Designing a nanobody against large ribosomal subunit protein uL23

The target is large ribosomal subunit protein uL23, taken as this sequence: MENRDIIKRPVITERSSEQMAQDKYTFDVDTRANKTQIKIAIEDIFNVKVDKVNVMNYKAKKKRVGRYNGYTNKRRKAIVTLKEGSIDFFN

The starting nanobody, numbered sequentially along its chain, is: ELQLVESGGGLVQAGGSLTVSCAASGRTIDDYILGWSRQAPGKERELVAVISDEGYTYYADTVKGRFTISRDNAKNTLYLQMNSLKPEDTAMYYCAAMGPDEVFFGYWGQGTQVTVSG

All structures and binding effects described here come from computational prediction rather than measurement.

What happens when the binder's CDR3 loop takes P100→Q, V103→I and F104→K? The mutant ranks about level with the start, which remains the working design. Position 100 still grazes target R9, and isoleucine rests on target F46 as valine did. F104 lay against target I45, F46, F89 and N91, whereas lysine keeps only F89, so a smaller footprint there carries no evident cost in this combination.

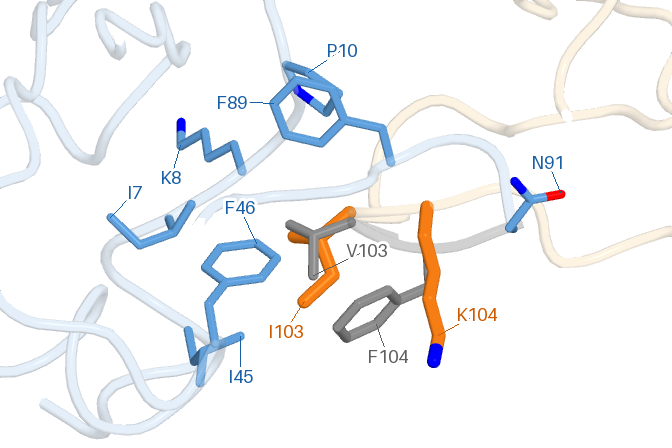
V103→I and F104→K near target I45, F46, F89 and N91, with old side chains in gray, new ones in orange and target residues in blue. Throughout, dashed lines are the polar contacts of just the one model drawn; some don't hold up in repeat predictions, and the text doesn't count them.

How does F104→D fare, paired with S52→A in CDR2? It ranks lower, and neither mutation is kept. Alanine, like serine, only brushes target I12, but aspartate gives up the phenylalanine's packing and hardly reaches target F89. A short, charged side chain probably suits this greasy patch poorly, though the pair does not isolate it.

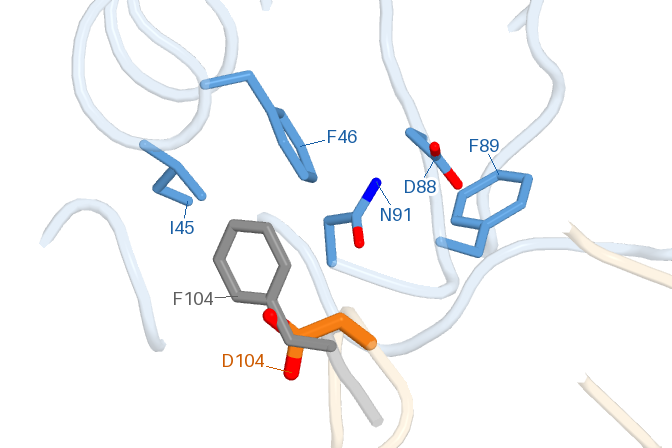
F104→D beside target I45, F46, D88, F89 and N91.

Does removing a single carbon, with I33→V in CDR1, make a difference? The mutant is predicted to bind worse, so isoleucine stays. Both side chains lie against target R9, but binder M98 trades its backbone hydrogen bond to that arginine for packing. The longer isoleucine may help seat R9 against the binder.

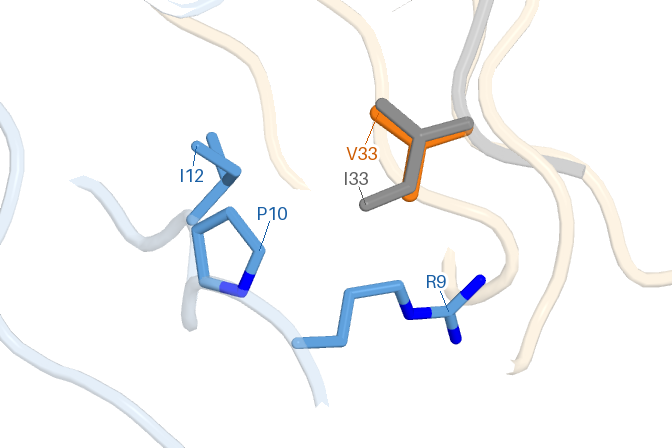
I33→V with target R9, P10 and I12.

What about P100→D, V103→W and F104→Q together in CDR3? The prediction is essentially unchanged, and so is the working design. Aspartate forms a salt bridge with target R9. Tryptophan spreads beyond target F46 to N3, R4, I7 and I45, and hydrogen-bonds to the I7 backbone. Glutamine, however, retains only target F89 among the phenylalanine's partners, so gains and losses may cancel.

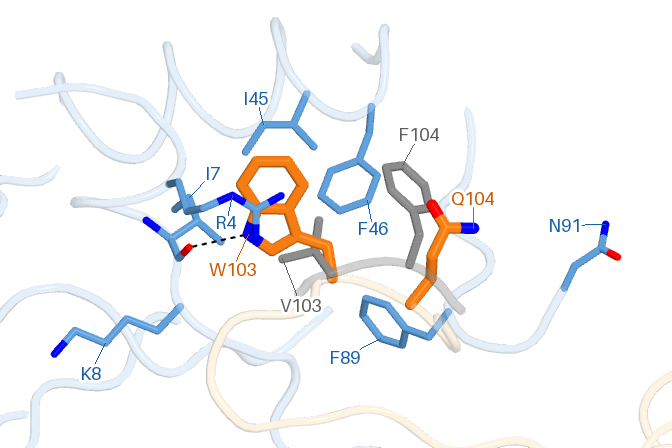
V103→W and F104→Q among target R4, I7, I45, F46 and F89.

What does V103→Y do on its own? The modelled interface improves, and this mutant becomes the working design. Valine reached only target F46, while tyrosine covers I7, I45 and F46 and hydrogen-bonds to the I7 backbone. With no other mutation present, the credit is the tyrosine's. It likely fits because the site offers both hydrophobic side chains for a ring to cover and a polar backbone to bond with.

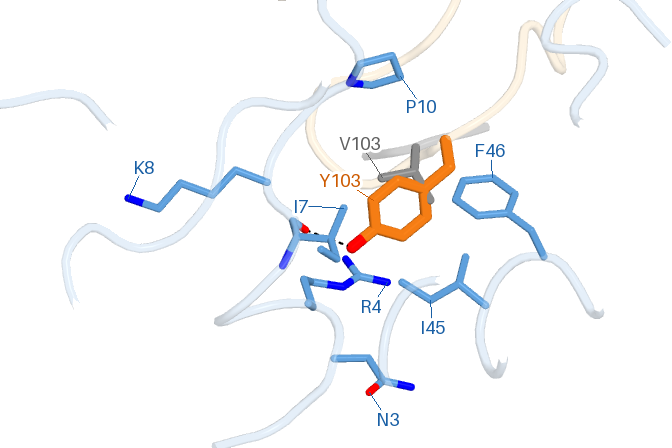
V103→Y with target I7, I45 and F46.

Where does the design land with Y58→I in CDR2 and Y103→N and F105→W in CDR3? It comes out behind in the prediction and is set aside. The binder shifts, and position 58 leaves target T13, E14 and S17 for I12. Asparagine preserves the hydrogen bond to target I7 without the tyrosine's packing. Tryptophan likewise bonds to the target F89 backbone but loses the phenylalanine's packing against target I12, F89 and F90. Hydrogen bonds alone seem a poor substitute for hydrophobic contact.

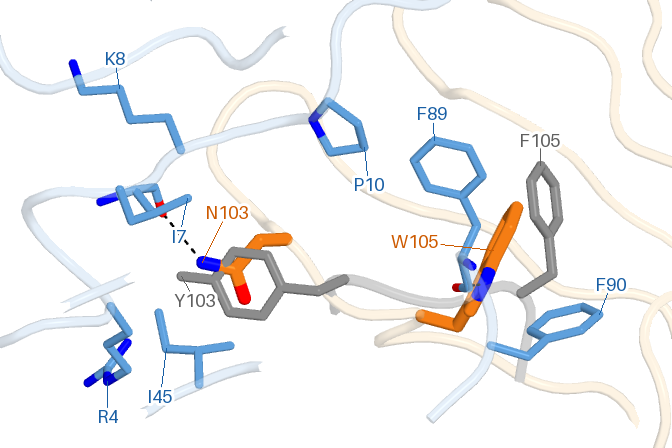
Y103→N and F105→W near target I7, I45, F89 and F90.

How does CDR3 respond to P100→D, D101→I and Y103→S? The modelled interface deteriorates, so the working design stands. In a shifted pose, D100 only skims target K8 and R9. Isoleucine gives up the salt bridge from D101 to target R4, though it lies against R4 and I45 and bonds backbone to backbone with K8. Serine makes no lasting contact, and losing the tyrosine's grip is a plausible part of the cost.

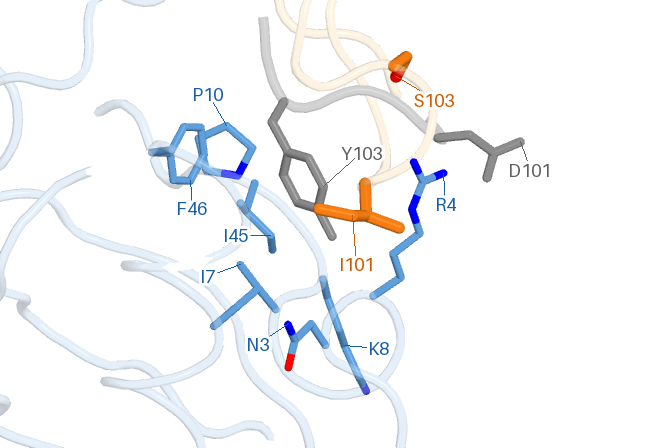
D101→I and Y103→S with target R4, I7, K8, I45 and F46.

What comes of placing two tryptophans in CDR3, M98→W and D101→W? The mutant ranks far lower and is dropped. W98 touches target K8, R9, P10 and F89, where methionine packed against P10, but the backbone hydrogen bond to R9 disappears. W101 finds no steady partner, forfeiting the aspartate's bonds to target R4. The binder moves and its D31 also loses a hydrogen bond to R9, suggesting that the added bulk displaces polar anchors.

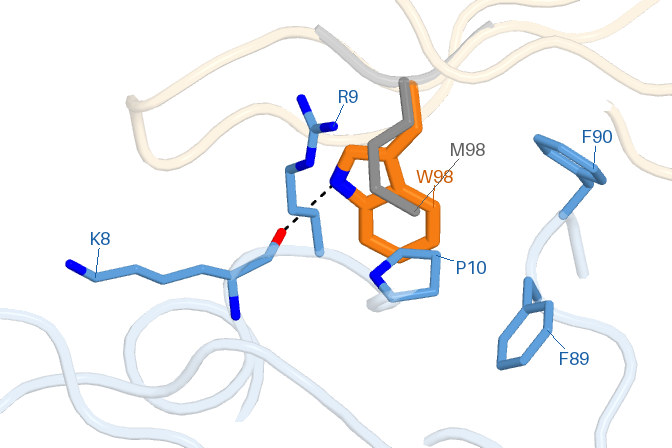
M98→W near target K8, R9, P10 and F89, with the old binder laid onto the new pose.

And if D31→Y in CDR1 accompanies F104→I in CDR3? Predicted binding is worse, and both are left behind. Position 31 keeps its hydrogen bond to target R9, as a backbone bond can despite a new side chain. F104 lay against target F46, D88 and F89, while isoleucine merely grazes F46 and F89. Hydrophobicity alone apparently does not reproduce the ring's reach, although the tyrosine may share the blame.

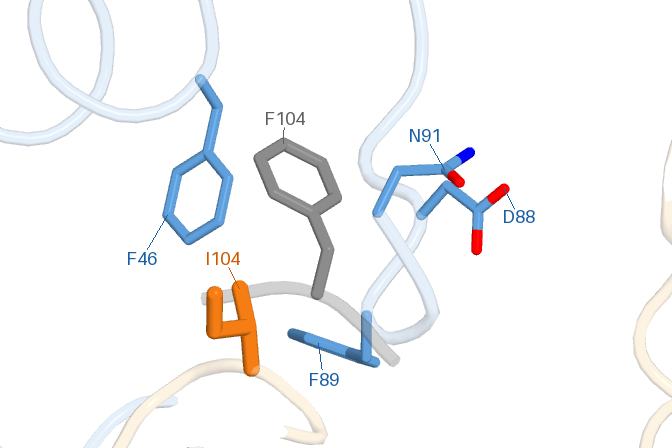
F104→I beside target F46, D88, F89 and N91.

What is the effect of D31→N in CDR1 with D53→E and Y58→L in CDR2? This mutant ranks higher, and all three mutations enter the working design. Target R9 keeps both its backbone hydrogen bond from position 31 and its salt bridge from position 53. Leucine settles against target I12, S17 and F90, where tyrosine met T13, E14 and S17, and the pose shifts so that binder I33 and S52 also meet I12. Better burial of that hydrophobic residue could explain the gain, as could glutamate's longer reach.

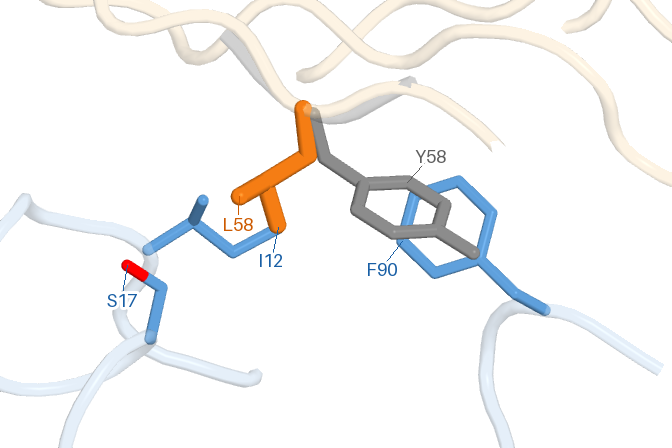
Y58→L with target I12, S17 and F90, the old binder superimposed on the new pose.

How do I33→W in CDR1 and G99→E and P100→E in CDR3 play out? The mutant comes out far behind in the prediction and is discarded. I33 lay against target R9 and I12, while G99 and P100 sat at the edge of R9. The mutant cannot be placed reliably on the target, so there are no new contacts to interpret. Crowding around R9 is one possibility, even though acids would complement its charge.

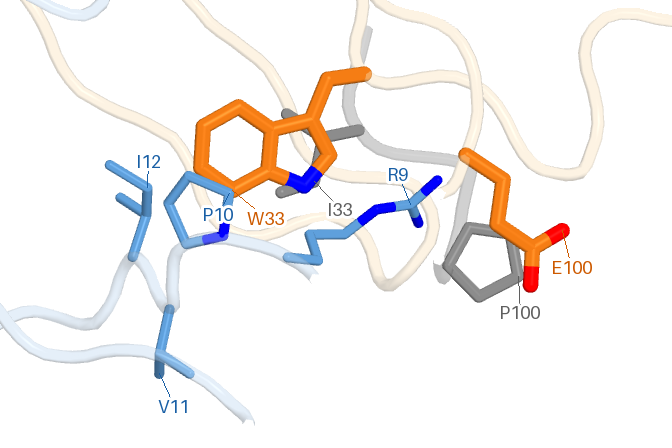
I33→W and P100→E with target R9, P10, V11 and I12.

What follows from E54→G in CDR2 and G106→N in CDR3? The mutant is predicted to bind better and takes over as the working design. Neither position holds a steady contact with the target, before or after. Elsewhere, binder M98 leaves target R9 and gains F89 and F90, and binder G99 regains a backbone hydrogen bond to R9. The effect may run through loop shape, but direct contacts do not explain it.

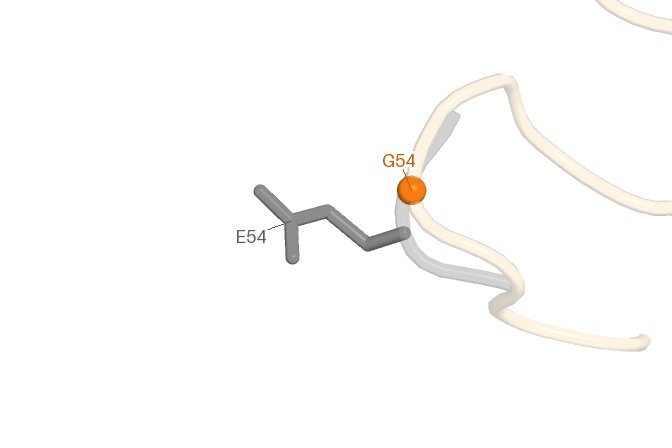
E54→G, with no target residue close enough to be drawn.

How does the CDR3 pair E102→N and Y103→A compare? The modelled interface deteriorates sharply, and the pair is not kept. Both new residues bond backbone to backbone with target K8, which E102 only brushed. Alanine, however, loses the tyrosine's packing against target I7, I45 and F46 and its hydrogen bond to I7. Uncovering that patch is the likeliest cause.

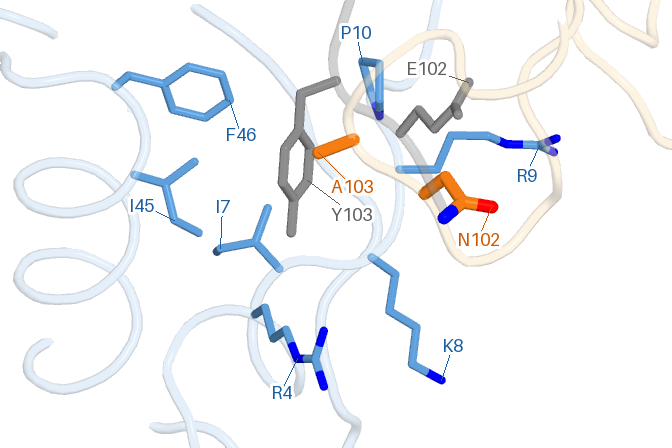
E102→N and Y103→A near target I7, K8, I45 and F46.

What if Y103→L comes with E53→D and P100→E? Predicted binding is far worse, leaving the working design as it was. Leucine packs against target I7, F27, I45 and F46 and makes a backbone bond with K8, but lacks the hydrogen bond to I7. D53 still forms the salt bridge to target R9, which E100 scarcely touches. Binder M98 also loses target F89 and F90, so ample packing at one position can coincide with losses nearby.

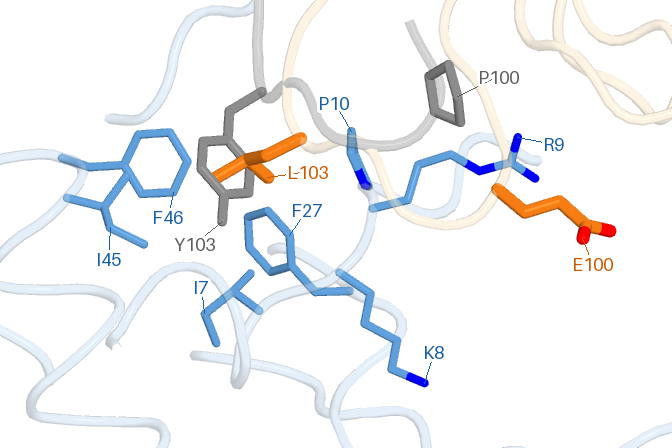
Y103→L and P100→E among target I7, K8, R9, F27, I45 and F46.

Where do S52→W in CDR2 and P100→Q in CDR3 leave the binder? It ranks far lower, and neither is carried forward. Serine sat against target I12 and proline skimmed K8 and R9, but the prediction settles on no dependable arrangement for the mutant. Since P100→Q appeared earlier in a mutant that held level, suspicion falls on tryptophan being too large for the space beside I12.

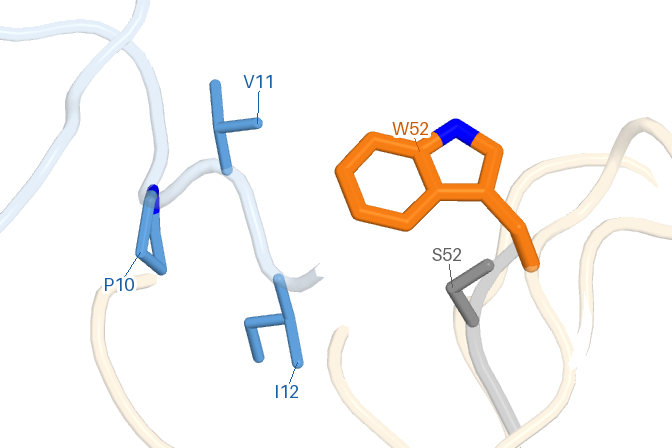
S52→W with target P10, V11 and I12.

What happens when Y103→L and E53→D are joined by N31→D? The mutant falls far behind in the prediction and is rejected. Positions 31 and 53 keep their bonds to target R9. Leucine touches target I7, R9, F27, I45 and F46, yet the hydrogen bond to I7 is again missing, and binder M98 again loses F89 and F90. Both leucine mutants also shorten residue 53, so the two effects cannot be separated.

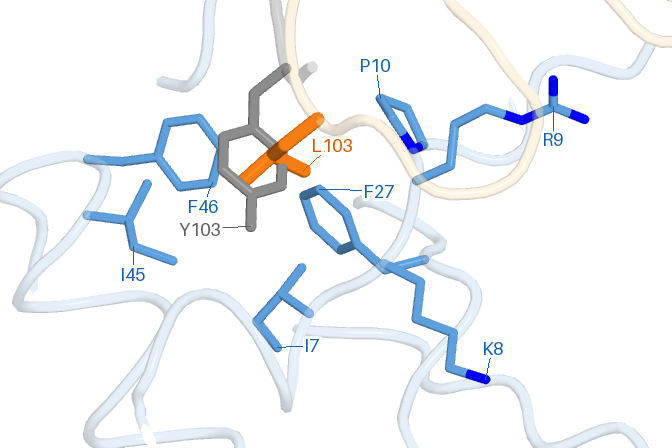
Y103→L with target I7, R9, F27, I45 and F46.

What do G99→S and D101→G do in CDR3? The modelled interface improves, and both join the working design. Serine only grazes target R9, giving up the glycine's backbone hydrogen bond. G101, however, makes a backbone hydrogen bond to target R4, which aspartate was by now hardly touching, and binder E102 gains a salt bridge to R4. Glycine's flexibility may let the loop turn toward this arginine, though neither mutation is tested alone.

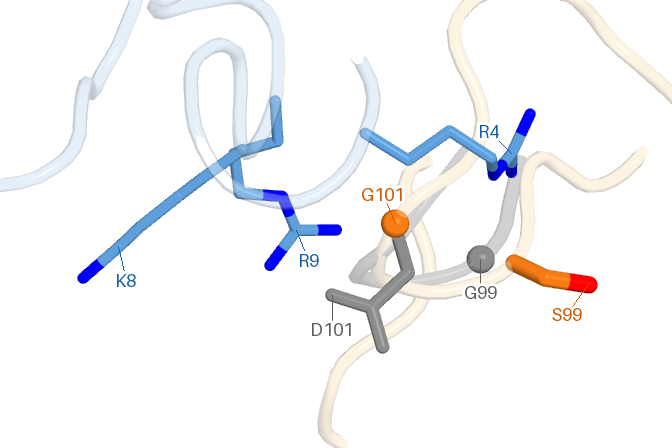
G99→S and D101→G near target R4, K8 and R9.

That mutant is the best design overall, ranking far higher than the start with a confidently predicted interface. It carries D31→N, D53→E, E54→G, Y58→L, G99→S, D101→G, V103→Y and G106→N, giving this sequence: ELQLVESGGGLVQAGGSLTVSCAASGRTIDNYILGWSRQAPGKERELVAVISEGGYTLYADTVKGRFTISRDNAKNTLYLQMNSLKPEDTAMYYCAAMSPGEYFFNYWGQGTQVTVSG

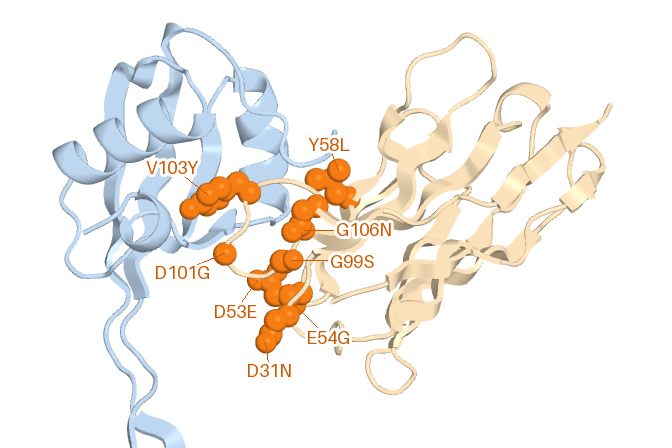
The whole final complex, with the target in pale blue, the binder in pale orange and side chains that differ from the start as orange spheres.

The predictions favor a binder that covers this target's hydrophobic patches while giving its arginines polar partners. The clearest preference is tyrosine at binder position 103, covering target I7, I45 and F46 and bonding to the I7 backbone. Hydrophobic binder residues L47, V50, M98 and F105 gather around target F90, with M98 also reaching P10 and F89, while the ring of binder Y56 covers target I12, T13 and E14. Target R9 takes a salt bridge from binder E53 and a backbone hydrogen bond from N31, and target R4 receives the same from binder E102 and G101.

The predictions disfavor shortening binder I33 to valine. Less certainly, because the mutations came in groups, they also disfavor replacing Y103 with a small, polar or aliphatic residue, putting aspartate or isoleucine at 104, and introducing tryptophan at 33, 52, 98, 101 or 105. Added bulk appears most useful where the target has uncovered hydrophobic surface, and risky where it could crowd target R9 and I12.